Mutating a minibinder against an Acidobacteriota glyoxalase-family protein

A loop tyrosine, followed by a glycine and a proline, marked the binding site on the target, a glyoxalase/bleomycin resistance/extradiol dioxygenase family protein from Acidobacteriota. All structures and binding outcomes here were computed from models of the complex, not measured.

Target sequence: MAITPYLYYEDVAAALKFLAKAFGFEKYGPQMRGPDRKIVHAAMQFGKDVIMMGRPPEYRNPKRLGQATQSLYINVPDVDKHFARSKKAGATVLEEPSDTEYGHRRYGVADPEGHQWYFAHEIRRSKAEGNTSAKSQAKRNMSIKKAGKKAGVSNRGKGTAS

Starting binder: NASDAFLEYFNKNAKFDDITFDPNDPEKFAKQAKKEIKKAFKKFIKINIEDLDDEELKEIREMYEEFLRQVEIFVATQRLAQR

In silico complex, binder last:
Amino acid sequence: MAITPYLYYEDVAAALKFLAKAFGFEKYGPQMRGPDRKIVHAAMQFGKDVIMMGRPPEYRNPKRLGQATQSLYINVPDVDKHFARSKKAGATVLEEPSDTEYGHRRYGVADPEGHQWYFAHEIRRSKAEGNTSAKSQAKRNMSIKKAGKKAGVSNRGKGTAS
Amino acid sequence: NASDAFLEYFNKNAKFDDITFDPNDPEKFAKQAKKEIKKAFKKFIKINIEDLDDEELKEIREMYEEFLRQVEIFVATQRLAQR
């Protein structure tokens, strides 16, 4: 990936523990300490992707500001399993798991400092190719039938425009 | 895989608790942190060299270089924050 997110936290040590427990992220590289001996830089890995985190002086997190200005969207193998883990770890639920119109199942949470995280996977069917093809064909046939019936007469061009 | 093994080794064996950033001497911090990273890298290679092929060694070296880069990014970021 050409992008490495660098998140800011007021308490990097607590963030490390939460992200590992809730999301399954792993420590990645040096955890560096400032003059107060608190961690002020760390990184974590998830799959082949890396995030970094730090504590700038006098930083105020999104929870204290009342607004986050970005979120991360992360692919995981099993959204429902990952959600259960995150909820048990104390994540604030922003969006319960659901199927989207663009073919993903996803959920969204805030971490304890108010950063927003979305996790998703592609919606998969048993015997994926065959079942998906059959379902798509049945849906198309339904649309054609509905369009023809709605027109009452030959309004076929409209019904197939999508 | 070999880079996962190095990461696990690094996380267990590299010691950063006694290396703290001093805004009055960021170069001393950088040298200390890089020395600790290099020590962990060299020790892991020494222990495992007979079991590593060239591609595995390349992957581990790339991870090692990423860890060194984290030190540089941190120091640069801290210098800007102190201005």

The 83-residue binder had three helices. Its first helix lay against target Lys27 through Pro30, the following loop reached target Arg33 and Arg37, and its third helix ran across target Tyr28, Met32, His41 and Met52. Each step mutated the baseline, the best design up to that point.

Step 1. Asp18Ser and Phe67Leu were made together. Binder Asp18, in the loop, had grazed target Arg37, while Phe67, in the third helix, had rested on target Tyr28, Gly29 and Pro30. Predicted binding dropped sharply, and the baseline stood. Ser18 still grazed Arg37, but Leu67 left Tyr28 and only brushed the other two. The binder shifted, trading contacts that included Asn11's hydrogen bond to the target Lys27 backbone. Losing the broad aromatic face was the likelier cause, though neither mutation was isolated.

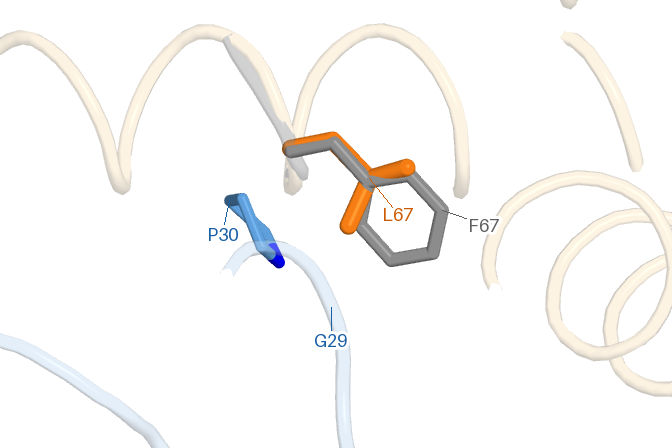
Phe67Leu beside target Gly29 and Pro30, with the old binder laid onto the new pose, the old side chain gray, the new one orange and target residues blue. Only one of the repeated predictions is pictured each time, with dashes for its possible hydrogen bonds; only those that persist from model to model count as bonds in the text.

Step 2. Lys35Ser changed a position in the binder's second helix that had no stable contact with the target. The result was likely on par with the baseline, and was not kept. Ser35 made no lasting contact either, which probably explained the indifference, although the pose moved and binder Glu66 settled against target Tyr28.

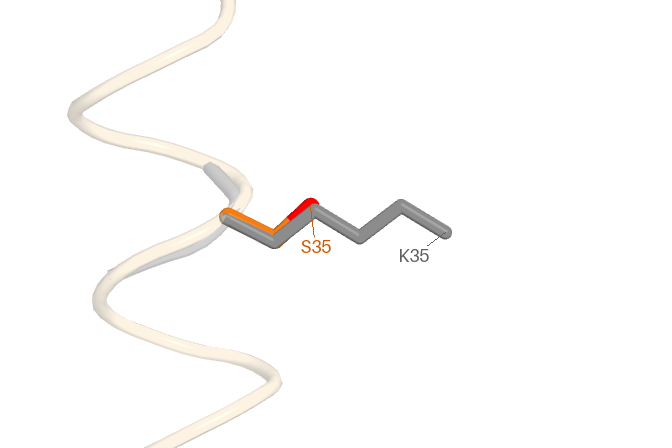
Lys35Ser, with no target residue near enough to draw.

Step 3. Glu66Thr and Val71Pro both fell in the third helix, where Glu66 had hydrogen-bonded to target Tyr28 and Val71 had touched target Met32. Modelled against the target, the variant showed a large loss in affinity and was discarded. No reliable pose emerged, so new contacts could not be read. Proline lacks the amide hydrogen a helix needs and may have distorted this one, but threonine's share remained unknown.

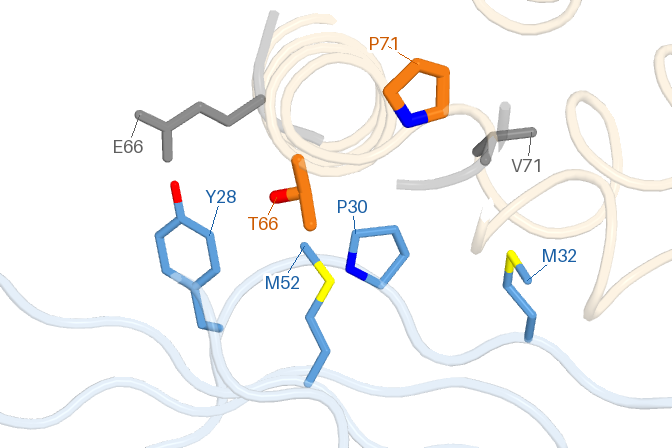
Glu66Thr and Val71Pro with target Tyr28, Pro30, Met32 and Met52.

Step 4. Phe16Met replaced a binder loop residue that had leaned on target Pro30. With it applied, predicted binding was maintained, and the baseline stayed. Met16 still met Pro30 in a shifted pose, suggesting that a flexible nonpolar chain could stand in for the ring here.

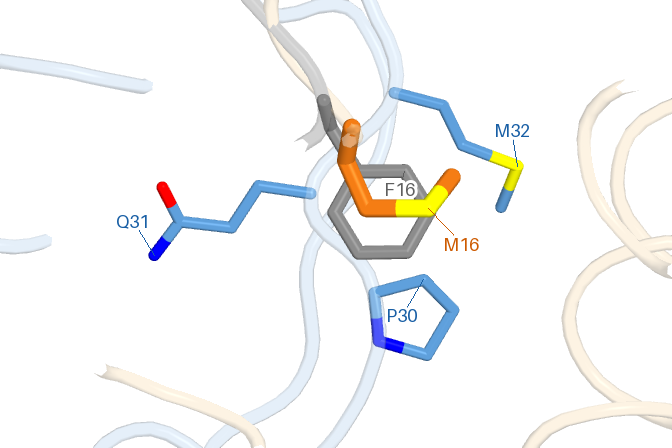
Phe16Met with target Pro30, Gln31 and Met32.

Step 5. Ala81Ile enlarged a residue at the end of the third helix that had touched target Pro57. The prediction flagged little change in affinity, and alanine was retained. The pose moved and Ile81 reached both Pro56 and Pro57 of the target, but this added contact at the edge of the site apparently counted for little.

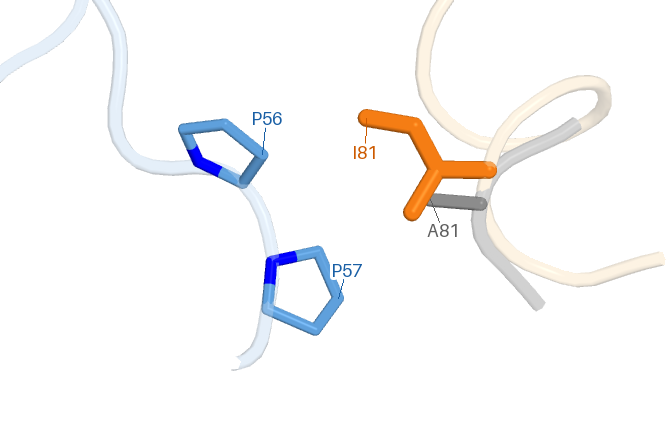
Ala81Ile with target Pro56 and Pro57.

Step 6. Thr20Ile altered a binder loop residue that had lain against target Arg37. Predicted binding rose, and this became the baseline. Ile20 spread across target Arg33, Pro35 and Arg37, and as the pose adjusted, binder Pro23 also met target Pro35. Arginine has a nonpolar stem beneath its charged tip, so isoleucine probably suited the surface formed by two such stems and a proline ring.

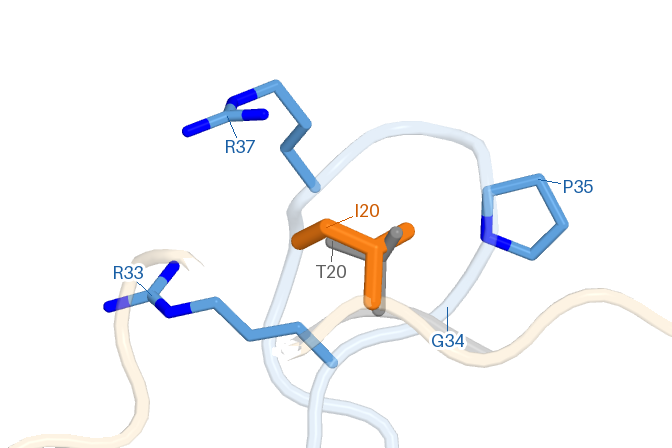
Thr20Ile with target Arg33, Gly34, Pro35 and Arg37.

Step 7. Glu62Ala removed a charge from the third helix, at a position with no persistent target contact. The variant was likely as good a binder as the baseline, which was left unchanged. Ala62 also stayed clear of the target, so the acid had presumably contributed little to the interface.

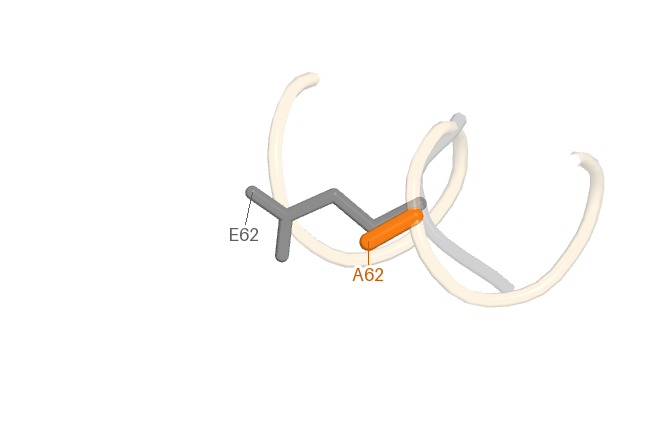
Glu62Ala, with no target residue within drawing range.

Step 8. Leu7Asn and Ala81Phe were combined. Binder Leu7, in the first helix, had rested on target Tyr28, while Ala81 had no stable contact in the current baseline. The variant gave a computed gain in affinity, and both mutations were carried forward. Asn7 kept the Tyr28 contact and added hydrogen bonds to the target backbone at Lys27 and Gly29, while Phe81 covered target Pro56 and Pro57. An amide can satisfy exposed backbone groups as leucine cannot, and aromatic rings pack well on prolines, so either mutation could have supplied the gain.

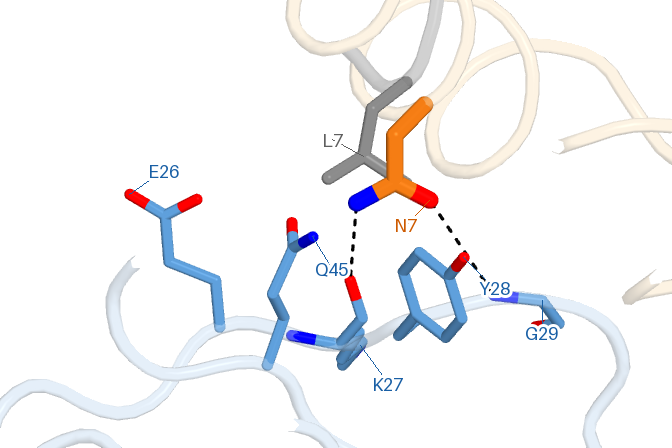
Leu7Asn with target Glu26, Lys27, Tyr28, Gly29 and Gln45.

Step 9. Phe67Asp put an acid in place of the binder ring that covered target Tyr28, Gly29 and Pro30. With it applied, binding was expected to be reduced, and phenylalanine stayed. Asp67 reached only Pro30, and binder Gln70 lost its hydrogen bond to the target Tyr28 backbone. A short, charged side chain seemed a poor cover for this largely nonpolar patch.

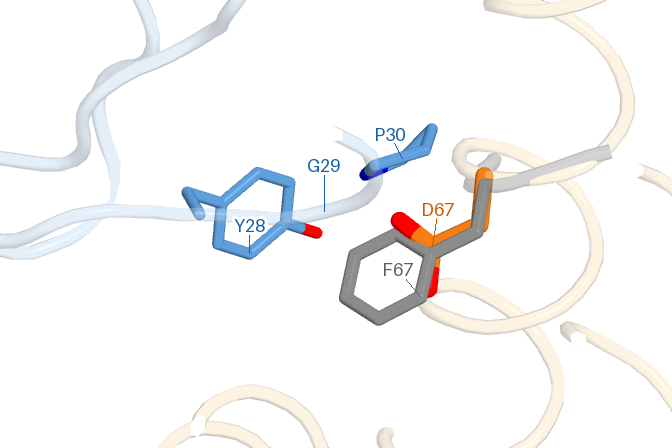
Phe67Asp with target Tyr28, Gly29 and Pro30.

Step 10. Phe21Tyr was paired with Glu66Ser. Binder Phe21 had formed a backbone-to-backbone hydrogen bond with target Arg33, and Glu66 had bonded to target Tyr28. Predicted affinity was flagged as roughly unchanged, and neither mutation was adopted. Both bonds survived, although binder Gln70 lost its bond to the Tyr28 backbone. A main-chain bond would plausibly tolerate a similar ring, and serine's hydroxyl evidently offered Tyr28 another partner.

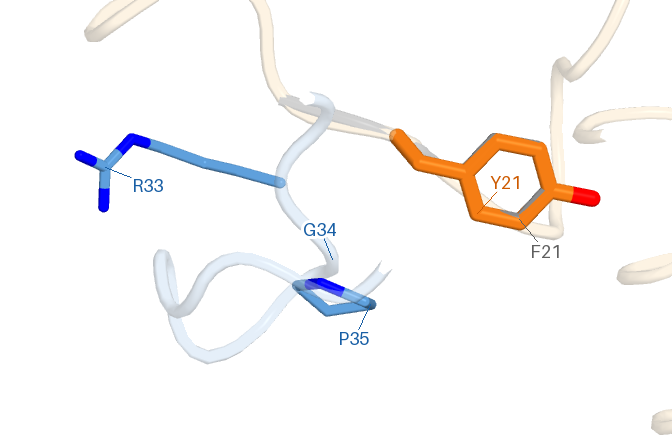
Phe21Tyr with target Arg33, Gly34 and Pro35.

Step 11. Phe10Leu and Ile20Val shortened two binder side chains. Phe10, in the first helix, had covered target Gly29 and Pro30, and Ile20 had spanned target Arg33, Pro35 and Arg37. Modelled binding fell, and the baseline held. Leu10 kept only Gly29 and Val20 only Arg37. Binder Asn11 also lost hold of target Lys27, and a salt bridge from binder Asp18 to target Arg37 disappeared. Reduced reach at either position could have been responsible.

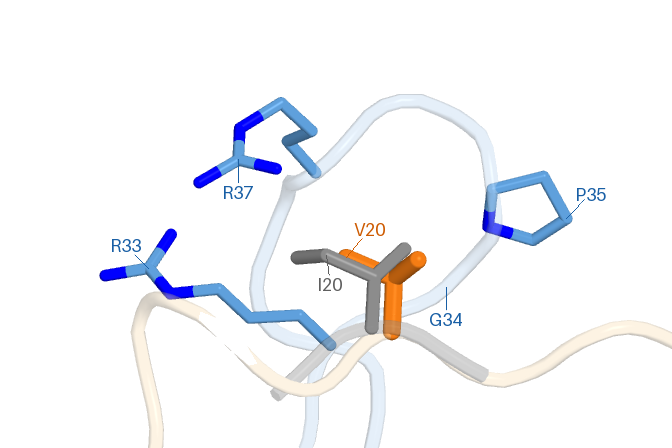
Ile20Val with target Arg33, Gly34, Pro35 and Arg37.

Step 12. Phe10Val and Glu66Ala replaced the binder's ring over target Gly29 and Pro30 and its hydrogen-bond partner for target Tyr28. The pair likely made a poorer binder than the baseline and was set aside. Val10 had no lasting target contact, and Ala66, unable to hydrogen-bond through its side chain, merely skimmed Tyr28. Binder Asn11's packing on target Lys27 and the Asp18 salt bridge were again lost. Both mutations removed contacts, so their effects could not be separated.

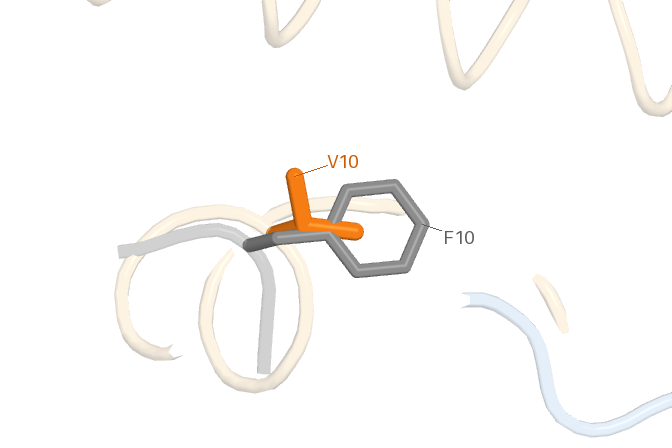
Phe10Val, with the old binder laid onto the new pose and no target residue close enough to show.

Step 13. Asn11Gln lengthened a first-helix residue that had touched target Lys27 and hydrogen-bonded to its backbone. The variant showed a predicted gain in affinity and became the baseline. Gln11 still lay against Lys27 but now bonded to the target's Gly29 backbone and to Gln31. The extra methylene probably let the amide reach two partners, outweighing the loss of its old bond and of binder Ile37's contact with target Pro30.

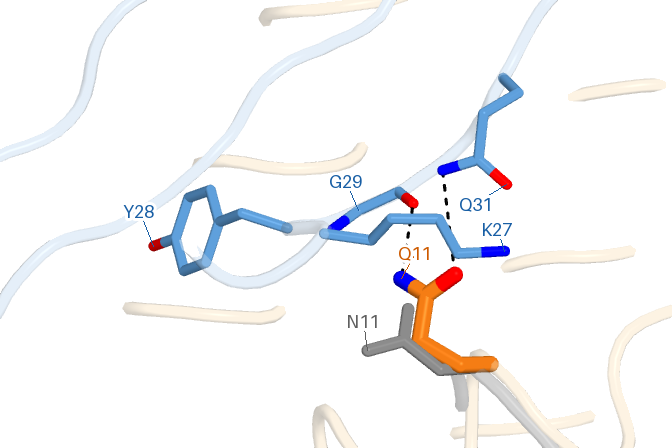
Asn11Gln with target Lys27, Tyr28, Gly29 and Gln31.

Step 14. Phe81Trp and Arg83Gln changed the binder's C-terminal end, where Phe81 had covered target Pro56 and Pro57 and Arg83 had made no stable contact. With both applied, predicted binding held about level, so the baseline remained. Trp81 kept the prolines and added target Tyr8 and Arg55, while Gln83 stayed free. The contacts did not explain why the wider coverage brought no benefit.

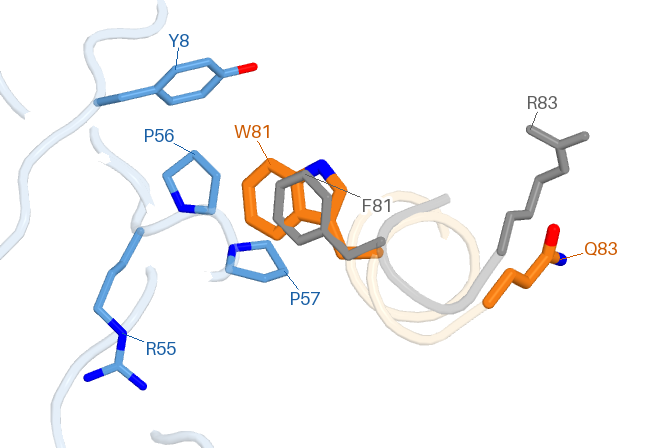
Phe81Trp and Arg83Gln with target Tyr8, Arg55, Pro56 and Pro57.

Step 15. Phe10Ala and Phe67His replaced both binder phenylalanines over target Gly29 and Pro30, of which Phe67 had also touched target Tyr28. The prediction flagged a large affinity loss, and the pair was dropped. Ala10 lost steady contact, and His67 kept Gly29 and Pro30 but not Tyr28. Binder Asn7 also came off Tyr28, Glu66 touched it without hydrogen-bonding, and Phe16 left target Met32. Thinning the nonpolar cover from two sides probably loosened the whole patch, though neither mutation was tested alone.

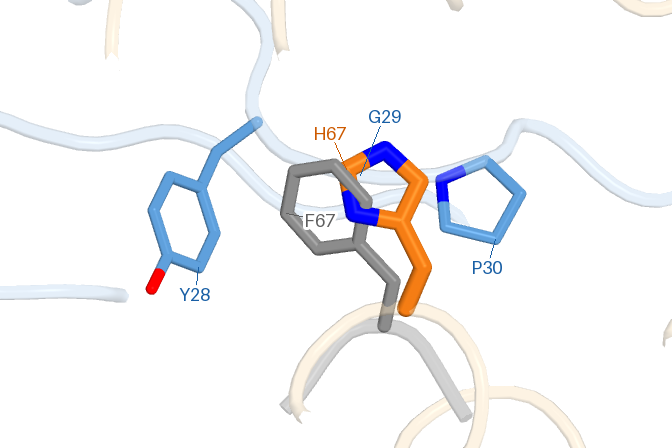
Phe67His with target Tyr28, Gly29 and Pro30.

The best design was that of step 13, carrying Leu7Asn, Asn11Gln, Thr20Ile and Ala81Phe. It was predicted to bind far better than the starting binder, with a confidently modelled interface.

Final binder: NASDAFNEYFQKNAKFDDIIFDPNDPEKFAKQAKKEIKKAFKKFIKINIEDLDDEELKEIREMYEEFLRQVEIFVATQRLFQR

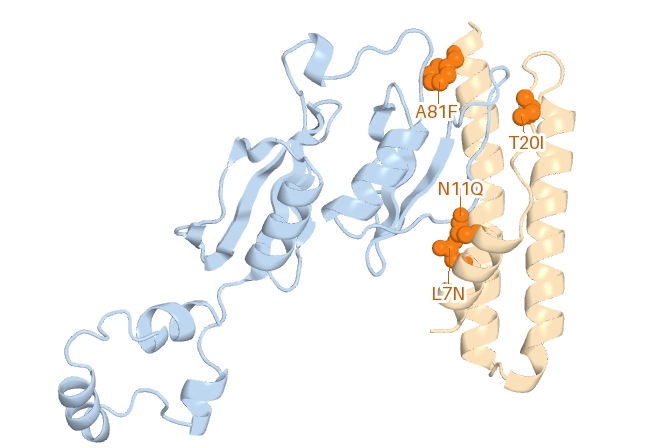
The whole final complex, with the target pale blue, the binder pale orange and side chains that differ from the start as orange spheres.

For this target, the predictions favored phenylalanines at binder positions 10 and 67 over the Tyr28–Gly29–Pro30 patch, although only position 67 was changed alone. Beside them they favored amides able to reach the target's loop backbone: Gln11, and Asn7, whose gain was shared with Phe81. Isoleucine at binder position 20 suited target Arg33, Pro35 and Arg37. Position 66 appeared to accept different hydrogen-bond partners for target Tyr28, position 16 either phenylalanine or methionine, and position 81 showed no benefit from a ring larger than phenylalanine.

The final model also retained binder Asp17's salt bridge and Phe21's backbone bond to target Arg33, Gln70's bonds to target Tyr28 and His41, and nonpolar packing by binder Phe29, Val71, Ile73 and Phe74 across target Met32, Val40, His41 and Met52, though none of these was tested alone. The predictions argued against charge at binder position 67 and, less directly, against smaller side chains at 10, 20 or 67 and proline within the third helix.